An antibody against a bacterial Holliday junction resolvase

A glutamate sits near the end of a helix in this bacterial Holliday junction resolvase, right beside an arginine, and an antibody Fv is modelled against that patch. All structures and binding effects here are inferred by computation, not observed.

The target: MVNGKQKGSAGERELAGKLREHGFTARRSQQFCGAAGDSDVLCTELAEYHIECKRVEKLNVDNAMDQSLRDCKDKTPIVCHRRNHKPWLVTMYLEDWLKLVKNER

The starting design: VH: QVQLQESGGDLVKPGGSLRLSCAASGFTFEDKSMNWVRQAPGKGLEWLSSIAVGDIRINYADSVKGRFTISRDNAKNSLYLQMNSLRAEDTAVYYCARLNYSTSEDDDSGYWGQGTLVTVSS VL: QSALTQPPSASGSPGQSVTISCTGTSSDIGYEDYVSWYQQHPGKAPKLMIYEDDLRASGVPDRFSGSKSGNTASLTVSGLQAEDEADYFCSSLAIGGRYVFGGGTKLTVL

Predicted structure:
């Protein structure tokens, strides 16, 4: 098993790969900056979102969303998360989701 | 185990058409982007086309754009390449492949089929 | 024609190390997530050796290693063995969602 930092980066690589399967231009955020507040995964088509990536078996969704909100600046905060052998889920605030629904047809 | 098996390669005259198929097994086909790659005799690999999950993005190499059409049928776990207006330079072994790798449980060997030979000759 | 530049050949004696380079523009190799390396023996399909720059595919011996610095990726084969004689190709996902391959390197074991 890789250490905790490498395990976090493995989850980000996995999410970026999943987005690429759907045709998105995605990569994990480069560690060159290492700055707190940068999205964990960069995706050109999702540039308005701040993406926090959590690859854990137990997620405190409120804490994860609080972190995303602290770091999102002017972007919409979301959390993409997955447990072993389960689909990727995305969590966002209801108001942000309703904006998307309202804009679709 | 991941398996990809191409079929439909044949001898075709210039200007003709051919449809290649790729049967997939051992993974959740509908969750993966798929690719066609060819290799002319004695030459390197040339990527031709990709099709993303949900058919949101389809891409073609300039050498085949307008002549080749990639498609998939998720219910049949099958990938297709419709090749029209064939030319002598299209002579190659054609592979279907998964080219998008990650650290997930599906990153093993077997991401390429064995290939099917297309010969375009008078 | 190839977006990624590889030397056309490389050679080494059994037990030595050989490094094969793969260079592209920042949009072809330095921008996209990761480089992959493939081994191809004559008459066979390509086999994935390295993905995500430096991760070995399942069943690949640890004498194969990959790295990337700037716009150049490298495949190193240490402890060279006769069965390592093959063609080697690098690839990456370029801007615009297109995959690109290097022209290939024929590795000869002397």
């Amino acid at each position: 098993m890789v250490n905790g930092k490498q395990k976090g980066s493995a989850g980000e690589r996995e999410l970026a790969g999943k987005l690429r399967e759907h045709g998105f231009t995605a990569r994990r955020s480069q560690q060159f900056c290492g700055a707190a507040g940068d999205s964990d995964v960069l995706c050109t088509e999702l540039a308005e979102y701040h993406i926090e990536c959590k690859r854990v078996e137990k997620l405190n969704v409120d804490n994860a969303m609080d972190q995303s909100l602290r770091d999102c600046k002017d972007k919409t905060p979301i959390v993409c998360h997955r447990r072993n052998h389960k689909p990727w889920l995305v969590t966002m605030y209801l108001e942000d989701w309703l904006k998307l629904v309202k804009n679709e047809r | 185990q991941v398996q990809l098996q191409e079929s439909g390669g044949d001898l075709v005259k210039p200007g003709g058409s051919l449809r290649l198929s790729c049967a997939a097994s051992g993974f959740t086909f509908e969750d993966k982007s798929m690719n066609w790659v060819r290799q002319a005799p004695g030459k390197g690999l040339e990527w031709l086309s990709s099709i993303a999950v949900g058919d949101i993005r389809i891409n073609y190499a300039d050498s085949v754009k307008g002549r080749f059409t990639i498609s998939r049928d998720n219910a049949k776990n099958s990938l297709y390449l419709q090749m029209n207006s064939l030319r002598a330079e299209d002579t190659a072994v054609y592979y279907c492949a998964r080219l998008n790798y990650s650290t997930s449980e599906d990153d093993d060997s077997g991401y390429w089929g064995q290939g099917t030979l297309v010969t375009v000759s008078s | 024609q190839s977006a990624l530049t590889q030397p056309p050949s490389a050679s080494g004696s059994p037990g030595q190390s050989v490094t094969i380079s793969c260079t592209g523009t920042s949009s072809d190799i330095g921008y996209e997530d990761y480089v992959s390396w493939y081994q191809q023996h004559p008459g066979k399909a390509p086999k994935l050796m390295i993905y995500e720059d430096d991760l070995r595919a399942s069943g690949v011996p640890d004498r194969f290693s990959g790295s990337k610095s700037g716009n150049t990726a490298s495949l190193t084969v240490s402890g060279l063995q006769a069965e390592d004689e093959a063609d080697y190709f690098c690839s990456s996902l370029a801007i615009g969602g297109r995959y690109v391959f290097g022209g290939g390197t024929k590795l000869t074991v002397l």

Numbering runs sequentially along each chain, and antibody residues are labelled heavy-chain or light-chain. The glutamate is the target's E21. At the start it forms a salt bridge with heavy-chain K32 and hydrogen bonds with heavy-chain S33, V53 and N100.

What does heavy-chain V53I do together with light-chain E52N/L93F? The variant is predicted to bind far worse than the starting design. In CDR-H2, heavy-chain V53 rests on the target's E21 and H22, while light-chain E52 (CDR-L2) pairs with R13 and light-chain L93 (CDR-L3) lies against R20. The variant has no reliable pose. Added bulk or the lost charge could be responsible.

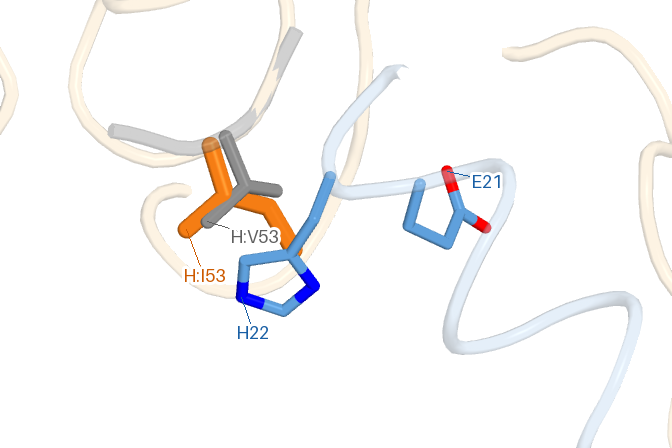
Heavy-chain V53I, overlaid on the earlier pose near the target's E21 and H22, with the old side chain gray, the new one orange and target residues blue. The close-ups each come from a single predicted structure, whose polar contacts are dashed; the description keeps to bonds found in a majority of the models.

How does light-chain I95Y, in CDR-L3, fare? It ranks about level with the starting design. Isoleucine makes no lasting contact, whereas the longer tyrosine reaches the target's T44, and light-chain Y31 and E32 also gain contacts. These additions bring no clear benefit, so the substitution is not kept.

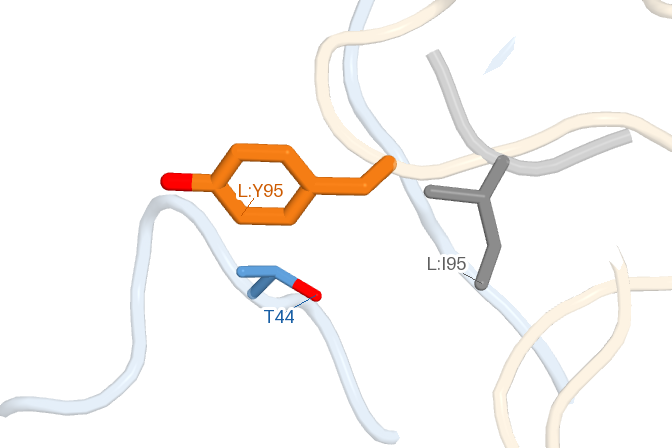
Light-chain I95Y with the target's T44.

What about heavy-chain S102R, in CDR-H3? Predicted binding is weaker. Serine only grazes the target's R13 and E14, and with arginine the complex no longer settles into a dependable pose. A long, positive side chain may be crowded here or repelled by R13.

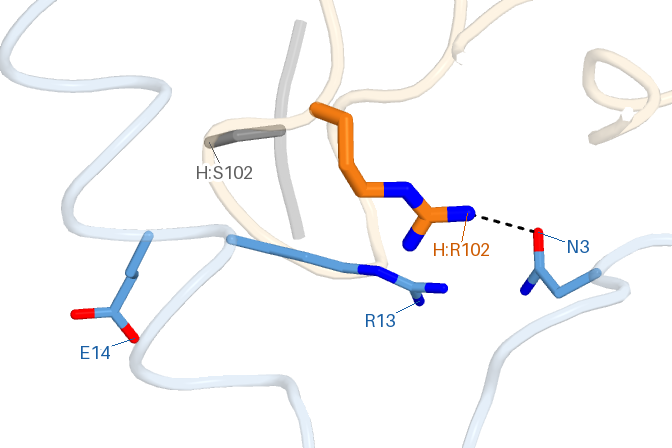
Heavy-chain S102R with the target's N3, R13 and E14.

What happens with heavy-chain A52S/S104Y? The ranking is essentially unchanged. The CDR-H2 serine sits against the target's H22 as alanine did, and the CDR-H3 tyrosine takes over the contact with E14. Light-chain Y31 gains packing on the target's R27 and Q30, while heavy-chain K32 loses its salt bridge to E21. The starting design stays.

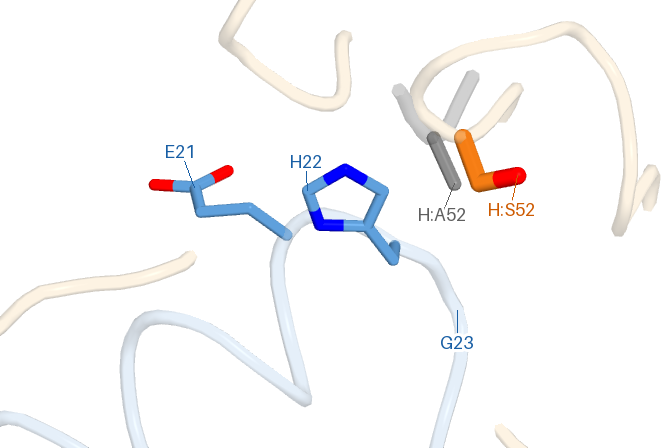
Heavy-chain A52S with the target's E21, H22 and G23.

How does CDR-H1 respond to heavy-chain D31W/K32H/S33R? This variant ranks far lower and cannot be placed with confidence. Heavy-chain D31 only brushes the target's E21, but K32 and S33 bond to it directly. Histidine is mostly uncharged, and tryptophan and arginine need much more room, so lost charge and crowding are both plausible causes.

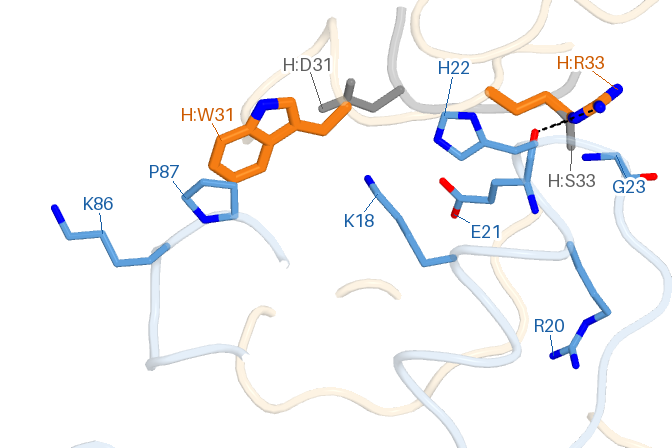
Heavy-chain S33R and D31W near the target's R20, E21, H22 and G23.

And heavy-chain S33N alone? It is predicted to bind about as well as the starting design, which stays. Asparagine keeps the backbone hydrogen bond and packing with the target's E21, and trades serine's side-chain bond to E21 for one to the R20 backbone. One modest polar side chain can apparently stand in for another.

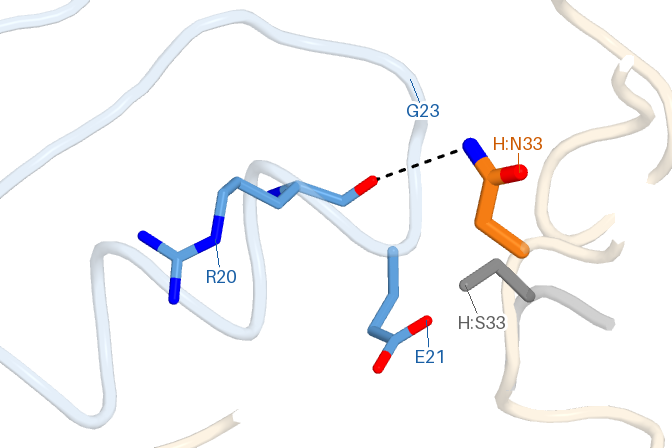
Heavy-chain S33N with the target's R20, E21 and G23.

What is the effect of heavy-chain V53P? The variant is predicted to bind worse. Valine shares a backbone-to-backbone hydrogen bond with the target's E21 and packs against E21 and H22, while the proline version has no trustworthy pose. Proline lacks a backbone NH and constrains the loop, either of which could disturb this close approach.

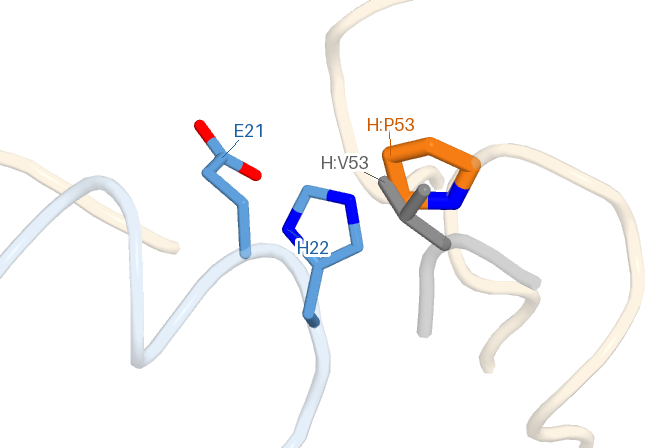
Heavy-chain V53P with the target's E21 and H22.

Where does heavy-chain K32N/S33Y/Y101K land? It ranks far below the starting design, with its pose uncertain. The CDR-H1 substitutions remove the lysine that pairs with the target's E21 and put a ring in place of the serine. In CDR-H3, a positive charge replaces a tyrosine that skims the target's R20. Any of the three could contribute.

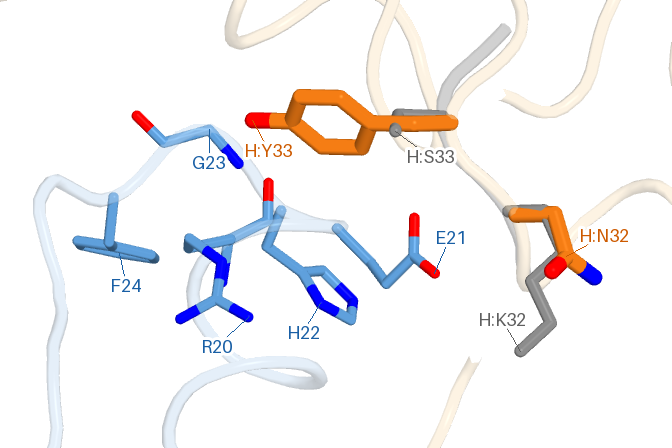
Heavy-chain S33Y and K32N, overlaid on the earlier pose near the target's R20, E21 and H22.

What comes of heavy-chain S102T/T103P with light-chain A94I? The variant is predicted to bind more tightly and becomes the best design so far. Threonine packs against the target's E14 and G17, where serine hardly made contact. Neither the CDR-H3 proline nor the CDR-L3 isoleucine touches the target steadily, but light-chain L55 now meets R13. A snugger threonine and a stiffer loop may help, though the credit cannot be divided.

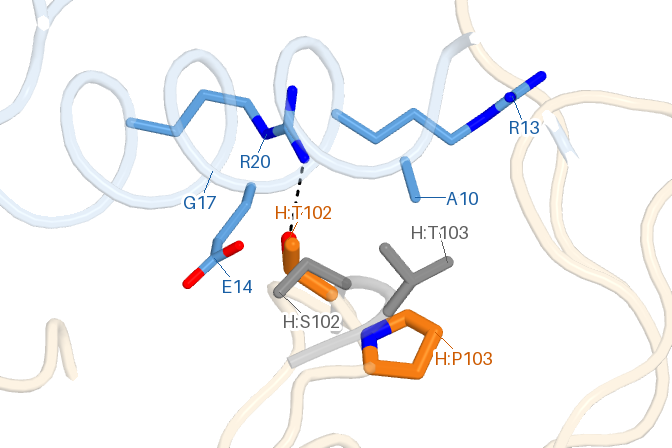
Heavy-chain S102T and T103P with the target's R13, E14, G17 and R20.

How does heavy-chain R57K, in CDR-H2, compare? It ranks higher and is carried forward. Arginine makes a hydrogen bond to the target's G23 backbone and a salt bridge with E45, whereas lysine simply lies against G23. The contacts do not explain the gain, but that salt bridge appears dispensable.

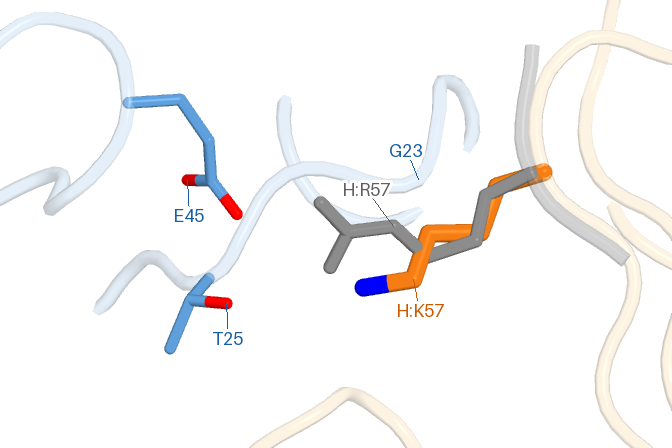
Heavy-chain R57K with the target's G23, T25 and E45.

What does heavy-chain V53Y do alongside light-chain Y31V/E52D? Predicted binding is far weaker than for the best design so far. The heavy-chain tyrosine keeps the backbone bond to the target's E21 but packs only on H22. In CDR-L1, light-chain position 31 exchanges a hydrogen bond to Q30 for a backbone bond to R27, and light-chain D52 retains salt bridges to R13 and R20. With so much preserved, the contacts hardly account for the drop.

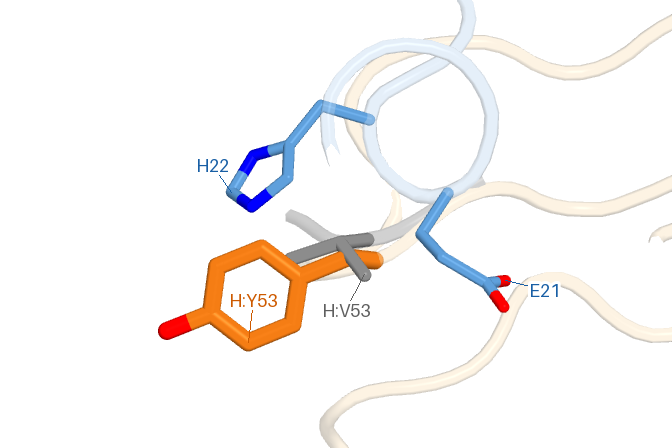
Heavy-chain V53Y with the target's E21 and H22.

What does light-chain I95Y do in the current design? The ranking barely moves, and isoleucine stays. Tyrosine just grazes the target's T25 and T44, where isoleucine has no steady contact. Elsewhere, light-chain E32 gains packing on the target's R27 and heavy-chain D106 loses it on H85.

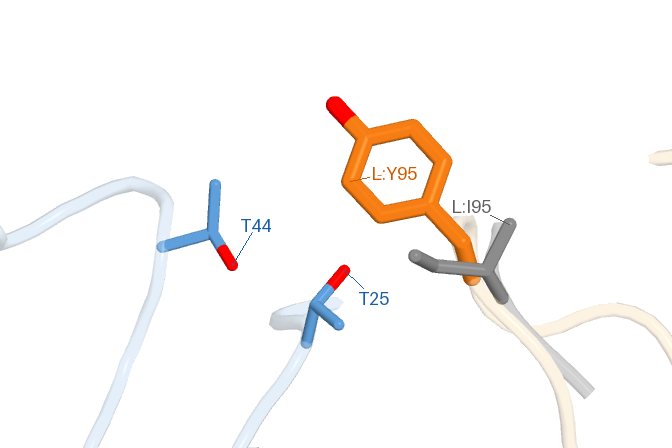
Light-chain I95Y with the target's T25 and T44.

What about light-chain Y34I/L93R? The pair is predicted to bind better and becomes the best design so far. In CDR-L1, isoleucine packs on the target's R20 as well as R27, which tyrosine already touched. Leucine scarcely reached R20, but arginine lies along it and hydrogen-bonds to the backbone of R20 and F24. Those bonds may outweigh the repulsion between like charges, though neither substitution is tested alone. The pose also shifts: heavy-chain P103 gains the target's R13, heavy-chain T102 loses E14, and heavy-chain E105 loses R55 and N84.

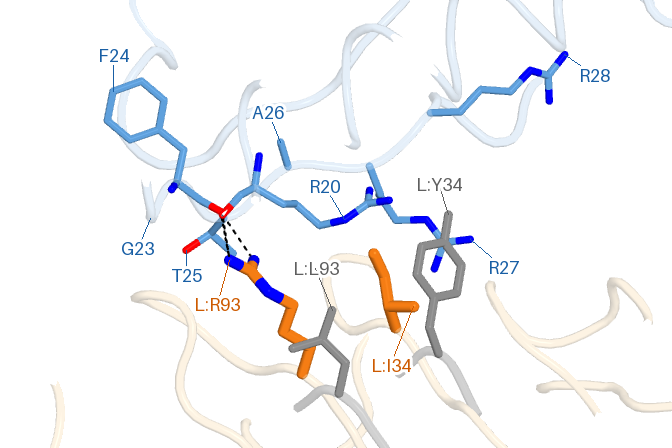
Light-chain L93R and Y34I with the target's R20, F24 and R27.

How does light-chain D53H, in CDR-L2, turn out? It ranks lower. Aspartate forms a salt bridge with the target's R27, while histidine only brushes Q30. Light-chain D33 and I34 also lose their hold on R27, with D33 turning to Q30. The negative charge seems to anchor that arginine for its neighbours too.

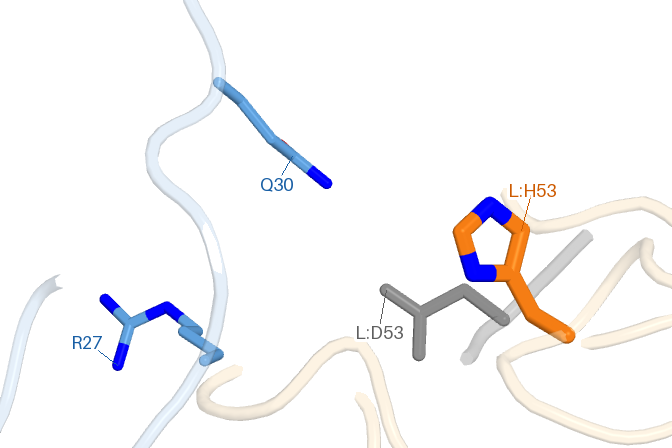
Light-chain D53H with the target's R27 and Q30.

What happens when heavy-chain R98N accompanies light-chain I95Y? Predicted binding is about the same, and neither is kept. At the base of CDR-H3, asparagine hydrogen-bonds to the target's E21, where arginine had no stable contact. Tyrosine packs on T25 and T44, which isoleucine only skims. Heavy-chain T102 and D106 gain polar contacts and heavy-chain P103 loses the target's R13, to no clear net effect.

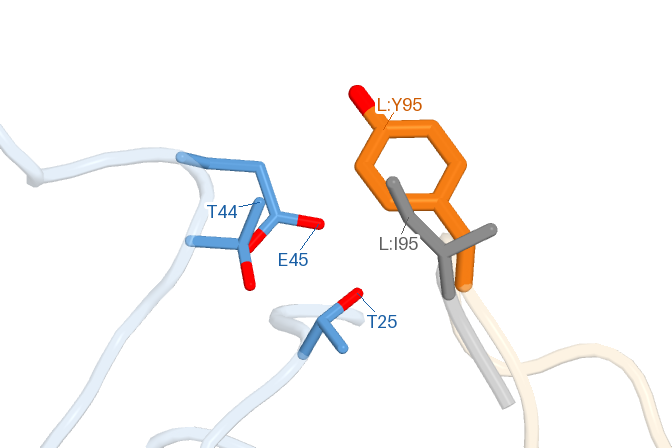
Light-chain I95Y with the target's T25, T44 and E45.

And light-chain I95Y by itself on this design? It ranks level with the best design so far and is set aside. The ring turns glancing contacts with the target's T25, T44 and E45 into packing, while heavy-chain P103 again loses R13. Covering more of this edge seems to add little.

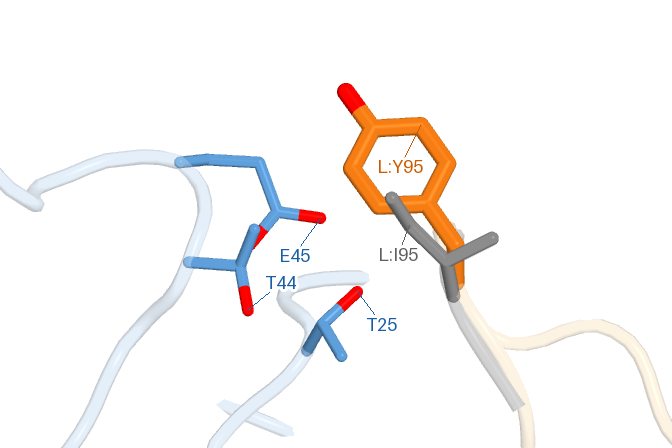
Light-chain I95Y beside the target's T25, T44 and E45.

What does heavy-chain S33A do? Predicted binding hardly changes, and serine stays. Alanine loses the side-chain hydrogen bond to the target's E21 but keeps the backbone bond and packing, and light-chain I95 settles against T25. As with asparagine, the backbone contact appears to matter more than the hydroxyl.

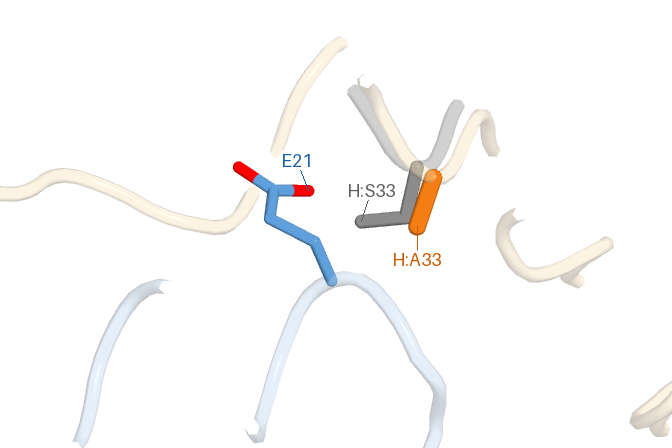
Heavy-chain S33A with the target's E21.

The best design overall carries heavy-chain R57K/S102T/T103P and light-chain Y34I/L93R/A94I. It is predicted to bind far better than the starting design, with a confidently modelled interface.

Its sequence: VH: QVQLQESGGDLVKPGGSLRLSCAASGFTFEDKSMNWVRQAPGKGLEWLSSIAVGDIKINYADSVKGRFTISRDNAKNSLYLQMNSLRAEDTAVYYCARLNYTPSEDDDSGYWGQGTLVTVSS VL: QSALTQPPSASGSPGQSVTISCTGTSSDIGYEDIVSWYQQHPGKAPKLMIYEDDLRASGVPDRFSGSKSGNTASLTVSGLQAEDEADYFCSSRIIGGRYVFGGGTKLTVL

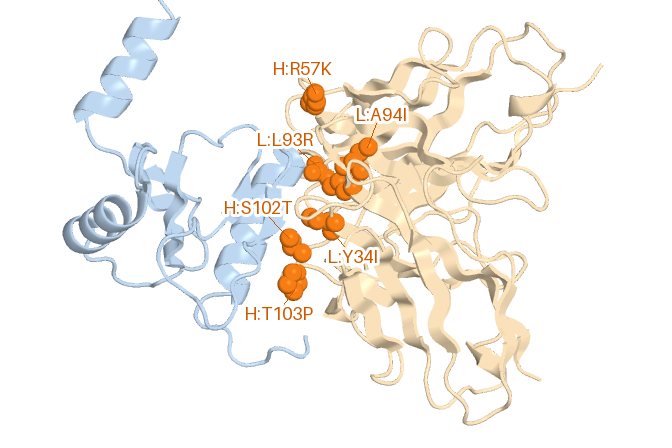
The whole final complex, with the target pale blue, the antibody pale orange and side chains that differ from the start as orange spheres.

The predictions favor a close fit around the target's E21, supplied by heavy-chain K32, N100 and the backbones at heavy-chain positions 33 and 53. Serine, alanine and asparagine all serve at 33, and valine remains the choice at 53. Lysine is preferred to arginine at heavy-chain 57, and compact threonine and proline at heavy-chain 102 and 103 suit the helix face.

The target's arginines are met by acidic and hydrophobic side chains. Light-chain E52 pairs with R13 and R20, light-chain D53 pairs with R27, and light-chain I34 packs on R20 and R27. Light-chain R93, favored together with I34, reaches the target's backbone at R20 and F24.

The predictions argue against proline at heavy-chain 53, arginine at heavy-chain 102 and histidine in place of light-chain D53. Large side chains at heavy-chain 33 and 53 are suspect, though they appear only in combinations. Extra packing from a tyrosine at light-chain 95 brings no clear predicted gain.